# Tuning a minibinder against the HicA toxin

The target is the bacterial toxin HicA.

Target sequence: MPMKVREILKLLKQDGWYEVEQEGSHRQFKHPVKKGKVTVPVHSKNDDLTPRTEKSILKQAGLI

Starting binder sequence: SRRRRLRAIAQRIAERLLRRAEREARRRGLAHDVSGEHQARVVEQISERARAEMERMGLSEEDIAETLLLIVRIAVTHLERVKEAAERAAAQ

Computed backbone of the complex, before any changes:
């Protein structure tokens, strides 16, 4: 079952990711310990993520 | 325990740095700014200051990493509550 955008944002926050900038519909996150950035496209927090986008975000965050 | 100690350190540092950030925002006329961009800058600044402080305290790199994660979680949670309160006030 696909995650909604708000659910993945909540999961990132719980893992320690915090938003550092927003560029249009794209929100970018950093982590105080993990290197890199995570980018999440947010048009509506109620949108379902495609499986490909969900997997990409989770890989960027080091959660898979 | 070690985790209990690091949690206490994180709480103390986070509270102090959040109060400092609030004072700085007031001096700049930004006390009402709850935008994601402003709050993100505050969290990043707190993270940088907290790391520098813990380095001066002589904490190990492992303790700094663990404590920093706790500090950022505390700061983000606090700033979200501030944003929610401001949004409720504006809706009245």
């Amino acid at each position: 079952m696909p995650m909604k955008v708000r659910e993945i944002l909540k999961l990132l926050k719980q893992d320690g990711w915090y938003e550092v900038e927003q560029e249009g519909s794209h929100r970018q996150f950093k982590h105080p310990v993990k290197k890199g950035k995570v980018t999440v496209p947010v048009h509506s927090k109620n949108d379902d993520l495609t499986p490909r986008t969900e997997k990409s975000i989770l890989k960027q965050a080091g959660l898979i | 325990s070690r985790r209990r100690r690091l949690r206490a350190i994180a709480q103390r540092i986070a509270e102090r740095l959040l109060r400092r950030a609030e004072r700085e925002a007031r001096r700049r006329g930004l006390a009402h700014d709850v935008s994601g961009e402003h709050q993100a800058r505050v969290v990043e600044q707190i993270s940088e200051r907290a790391r520098a402080e813990m380095e001066r305290m002589g904490l190990s790199e492992e303790d700094i990493a663990e404590t920093l994660l706790l500090i950022v979680r505390i700061a983000v949670t606090h700033l979200e509550r501030v944003k929610e309160a401001a949004e409720r006030a504006a809706a009245q």

All structures and binding changes described here are computational predictions, not laboratory observations.

## E44->Y

How does the binder mutation E44->Y affect recognition of HicA? Recognition is predicted to suffer. An aromatic ring replaces an acid on helix 2, but neither version docks reliably, so contacts cannot explain the loss. The starting design remains the current lead.

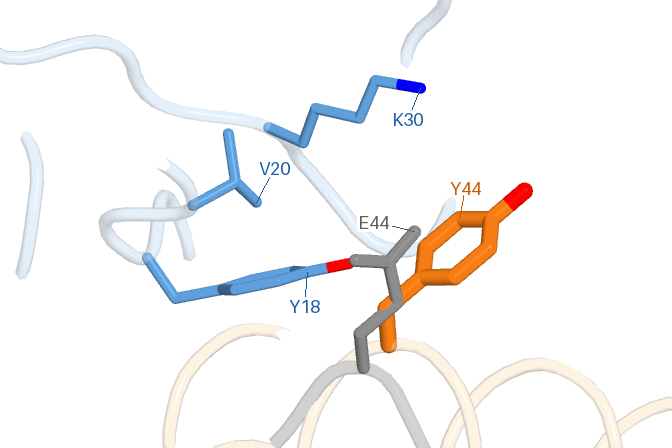
E44->Y with target Y18, V20 and K30, showing the old side chain in gray, the new one in orange and target residues in blue. Each close-up shows one of several predicted models, with close polar atoms joined by dashes; the text goes by what most predictions agree on, which may be fewer bonds.

## L68->Y

Would L68->Y make the complex more or less stable? Less stable, the model predicts. Tyrosine adds bulk and a hydroxyl on helix 3, but the binder's placement stays uncertain, and so does the cause.

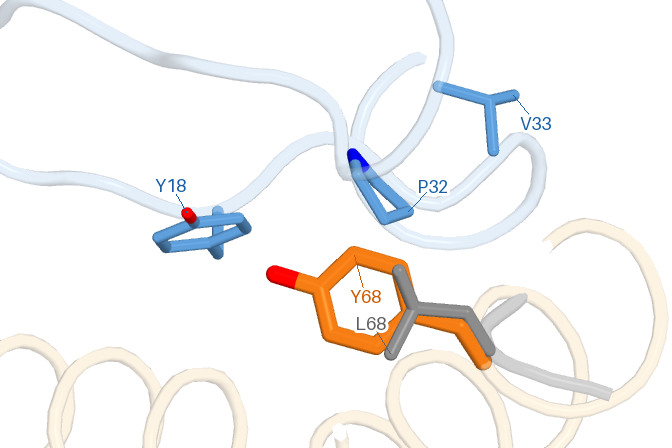
L68->Y with target Y18, P32 and V33.

## E44->M, L68->I and V72->W

What should E44->M, L68->I and V72->W together do to binding? They are expected to weaken it. Helix 2 loses a charge, while helix 3 gains a beta-branched residue and a large ring. With no dependable docking and no mutation isolated, none can take the blame.

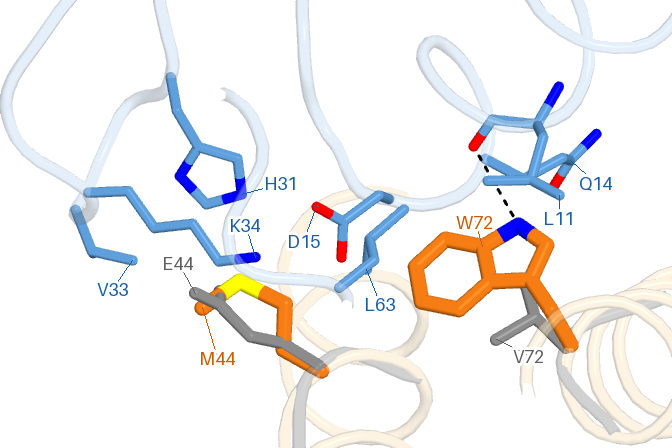
V72->W and E44->M, with the old binder laid onto the new pose, among target residues including Q14, D15, H31 and V33.

## A52->R

Would the A52->R mutant bind more weakly or more strongly than the current lead? Probably neither, as the predictions are roughly equal. The new arginine on helix 2 finds no lasting partner on HicA and is not kept.

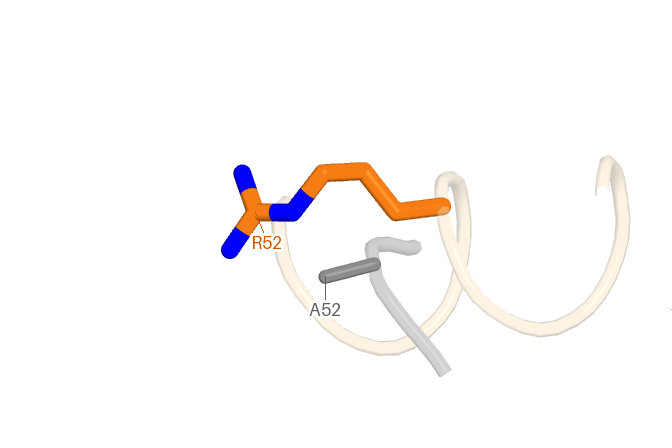
A52->R, with no target residue close enough to be drawn.

## S47->F

Imagine the current lead with only S47->F changed: how would its affinity compare? Predicted affinity is lower. A small polar side chain on helix 2 becomes a bulky ring, but there is no trustworthy binding geometry to show why this hurts.

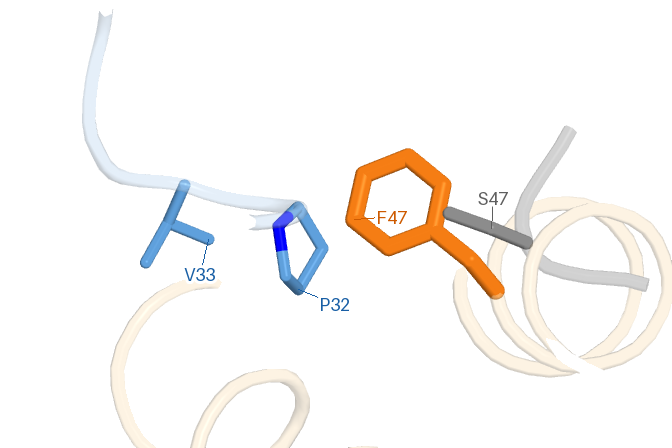
S47->F with target P32 and V33.

## V72->L

What does V72->L mean for recognition of the target? It suffers in the model. The mutation lengthens a hydrophobic side chain on helix 3, and with docking still unresolved, the loss goes unexplained.

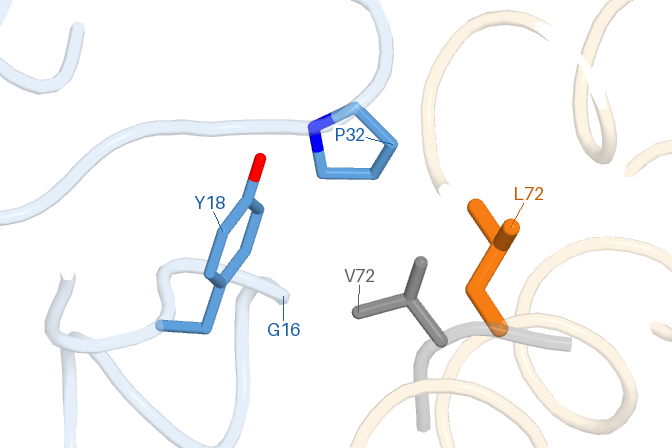
V72->L with target G16, Y18 and P32.

## R7->E, V43->P and R73->Y

If R7->E, V43->P and R73->Y go in, one per helix, is the complex more or less stable? It is computed to be less stable. Proline tends to disrupt helices, which makes V43->P a suspect, but it is not tested alone and there are no reliable contacts to consult.

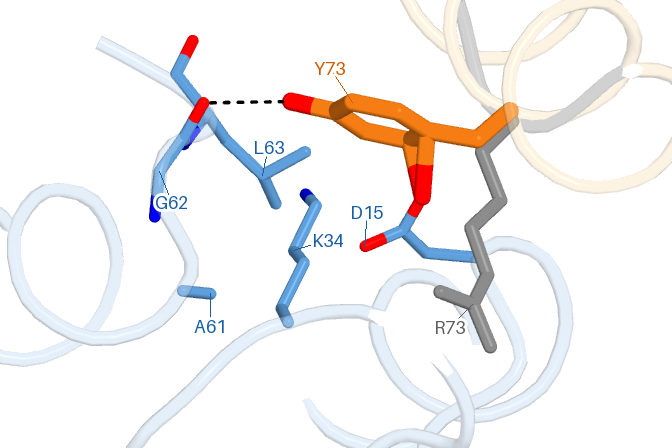
R73->Y, with the old binder laid onto the new pose, and target D15, K34, A61, G62 and L63.

## E44->A

What, if anything, would you expect E44->A to do to binding? The prediction is that it weakens. Docking remains uncertain, but since both small alanine and large tyrosine fare worse here, the glutamate itself may be useful. The starting design is still the current lead.

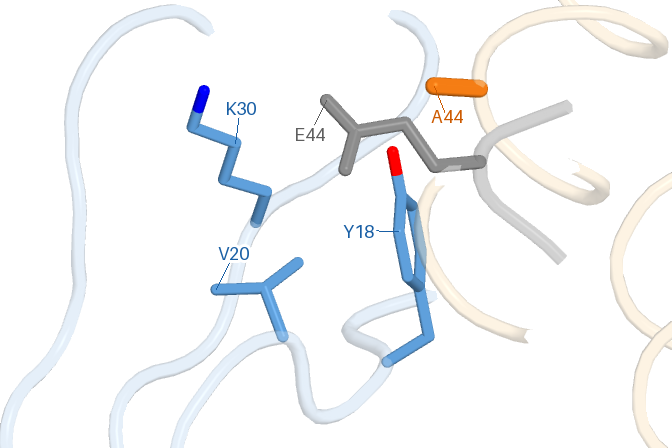
E44->A with target Y18, V20 and K30.

## G36->L

Would the G36->L mutant hold HicA more loosely or more tightly? Far more tightly, by prediction, and it becomes the current lead.

With glycine at this helix 2 position, the binder has no settled placement. Leucine now rests against target E19, V20 and E21, a stretch of strand where the valine and the glutamates' carbon stems offer nonpolar surface. Covering that surface plausibly anchors the binder. Leucine also favors helices much more than glycine does, which may steady helix 2.

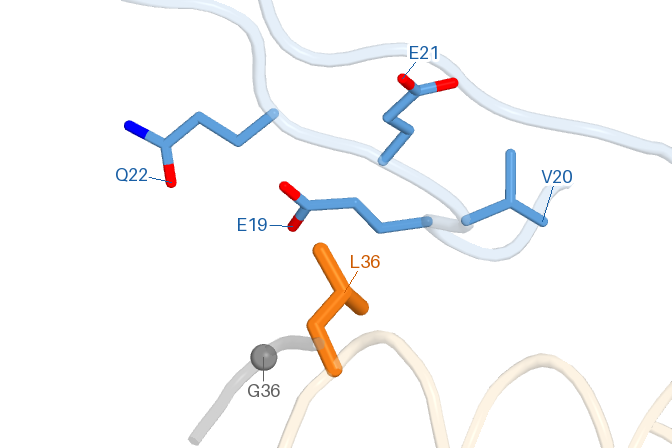
G36->L with target E19, V20, E21 and Q22.

## L69->S

Picture a binder that differs from the current lead only by L69->S: where does its affinity fall? Its predicted affinity is higher, so the mutation is carried forward with G36->L.

On helix 3, leucine leans on target P32, whereas serine forms a hydrogen bond with target H31. Other contacts appear too: binder E44 hydrogen-bonds to target Y18, binder L68 meets target P32, and binder V72 meets target G16. The smaller side chain may let both helices seat more closely.

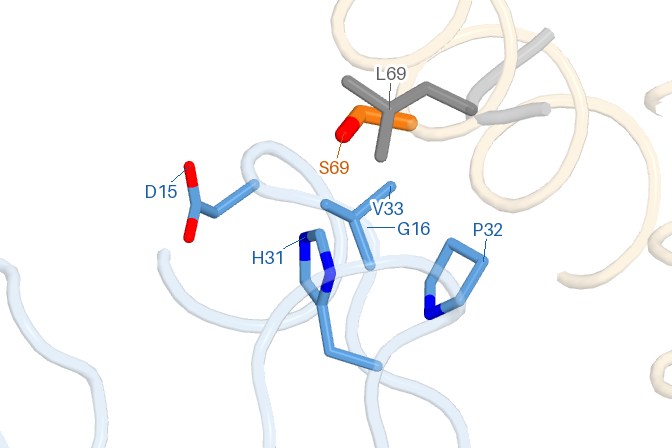
L69->S with target D15, G16, H31, P32 and V33.

## R51->F

How does recognition respond to R51->F? It is predicted to decline, so arginine stays. R51, on helix 2, only grazes target P32 and V33, but phenylalanine keeps no consistent contact at all. A long, flexible, polar side chain may reach this loop more easily than a rigid ring.

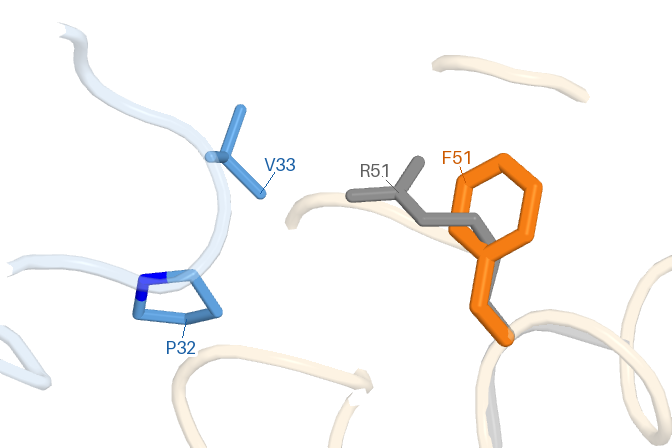
R51->F with target P32 and V33.

## V43->W, S69->N and T77->D

Would V43->W, S69->N and T77->D leave the complex more or less stable? Far less stable in the model, and all are dropped.

In the current lead, V43 lies against target Y18, S69 bonds to target H31, and T77 brushes target K13. The mutant no longer docks reliably. Larger side chains at 43 and 69 could crowd a close fit, though the effects cannot be separated.

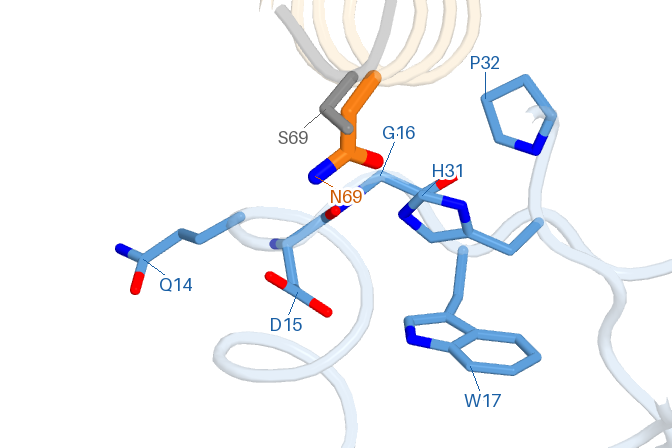
S69->N, with the mutant laid onto the earlier design's pose, among target residues including G16, H31 and P32.

## A40->V, S47->I and R73->Y

What would you expect A40->V, S47->I and R73->Y to do to binding strength? They are predicted to raise it, making this mutant the current lead.

Valine at 40 keeps alanine's contact with target V20 while offering more nonpolar surface. Serine at 47 only skims target P32, whereas isoleucine nestles against both Y18 and P32. Arginine at 73 rests on target Q14, and tyrosine extends that contact to K13. Fuller packing probably helps, but no single mutation can claim the gain. R73->Y also appears in the earlier losing mutant containing proline, so a group's result says little about each member.

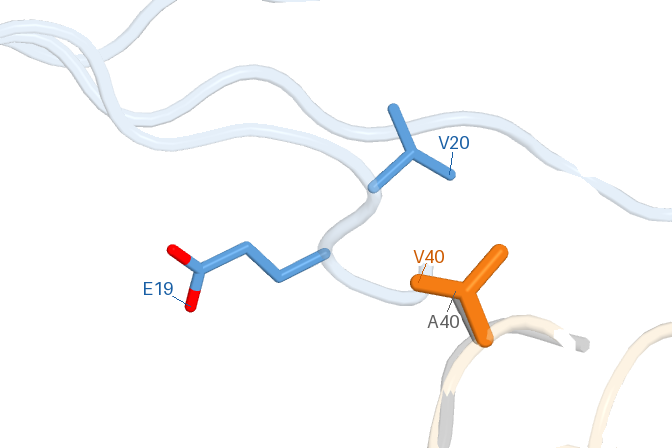
A40->V with target E19 and V20.

## E44->G, L59->M and S69->L

Would a mutant with E44->G, L59->M and S69->L bind more weakly or more strongly? Much more weakly, the model suggests, and the current lead stands.

Glycine removes the side chain that lies against target Y18, hydrogen-bonds to it and forms a salt bridge with target K30. Leucine cannot replace serine's hydrogen bond to target H31. These losses may explain why the binder loses its defined placement. L59, in a binder loop without steady target contact, seems a less likely cause.

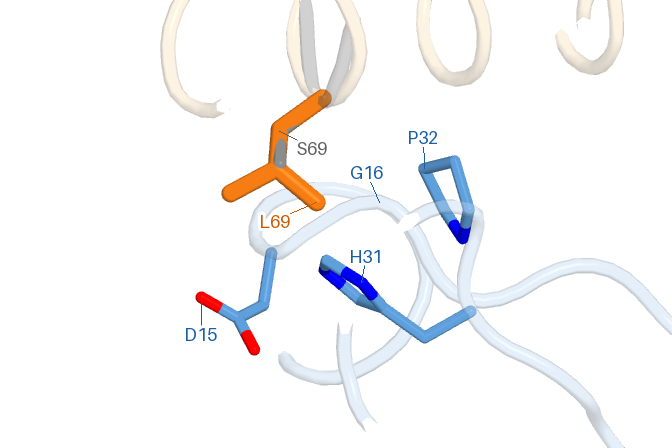
S69->L, with the mutant laid onto the earlier design's pose, and target D15, G16, H31 and P32.

## S69->F

Suppose S69->F is the only change: how does affinity compare? Computed affinity is far lower, so serine stays. Phenylalanine still presses against target H31, but the hydrogen bond is gone. As the comparison with leucine also suggests, this site seems to prefer a small polar group to hydrophobic bulk.

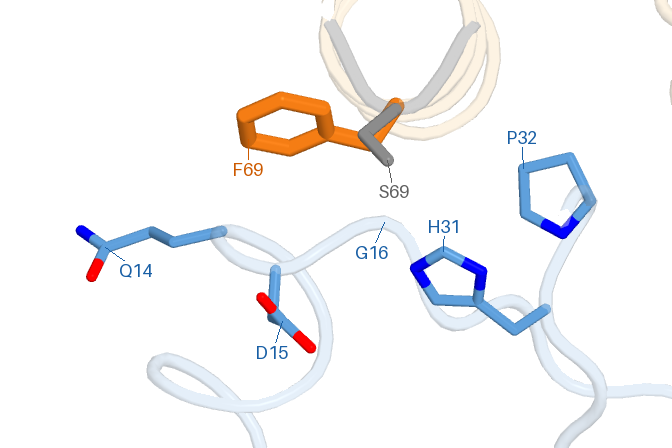
S69->F with target Q14, D15, G16, H31 and P32.

## E80->D

What effect does E80->D have on recognition? It looks essentially the same in the prediction. Both acids form a salt bridge from helix 3 to target K13, whose flexibility probably accommodates the shorter aspartate. The current lead keeps E80.

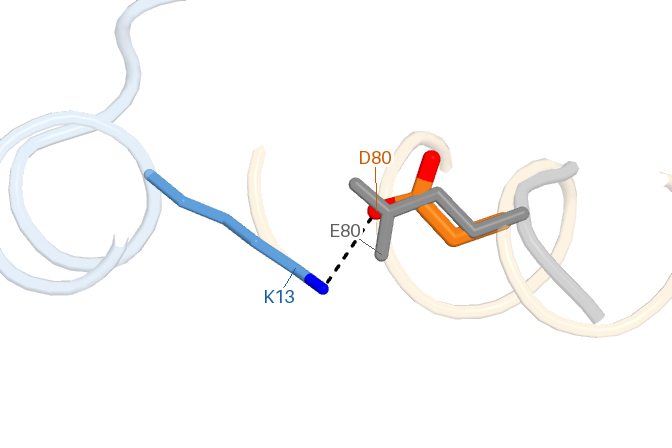
E80->D with target K13.

## What HicA wants from a binder

The best design in the series carries G36->L, A40->V, S47->I, L69->S and R73->Y, and is predicted to bind far better than the start, with a well-defined interface.

Final sequence: SRRRRLRAIAQRIAERLLRRAEREARRRGLAHDVSLEHQVRVVEQIIERARAEMERMGLSEEDIAETLSLIVYIAVTHLERVKEAAERAAAQ

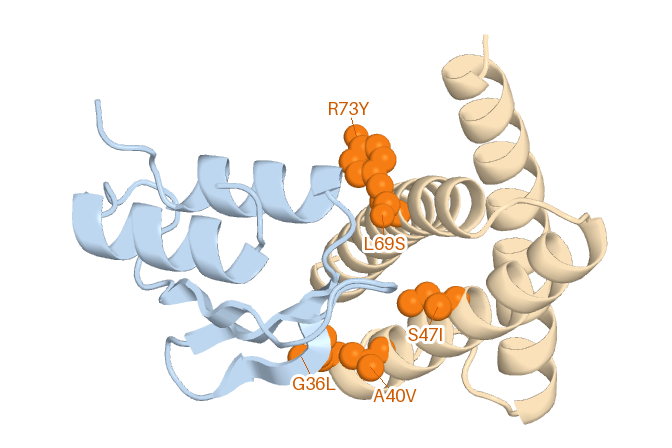
The whole final complex, with the target in pale blue, the binder in pale orange and side chains that differ from the start as orange spheres.

The predictions favor a hydrophobic face on helix 2. Binder L36, the source of the largest gain, covers target E19 to E21, while V40 meets target V20, V43 meets target Y18, and I47 spans target Y18 and P32. Helix 3 extends the packing: A65 and L68 meet target V33 and P32, V72 and V76 share target Y18, and Y73 lies against target K13 and Q14.

They also favor specific polar partners: a small serine at 69 for target H31, glutamate at 44 for target Y18 and K30, and either acid at 80 for target K13. Arginine suits 51, where it hydrogen-bonds to the backbone of target P32 in the final design.

The predictions argue against glycine at 36, large hydrophobic residues at 69, phenylalanine at 51 and loss of the acid at 44. More tentatively, because they are tried only in a binder without reliable docking, phenylalanine at 47, tyrosine at 68 and leucine at 72 are also disfavored.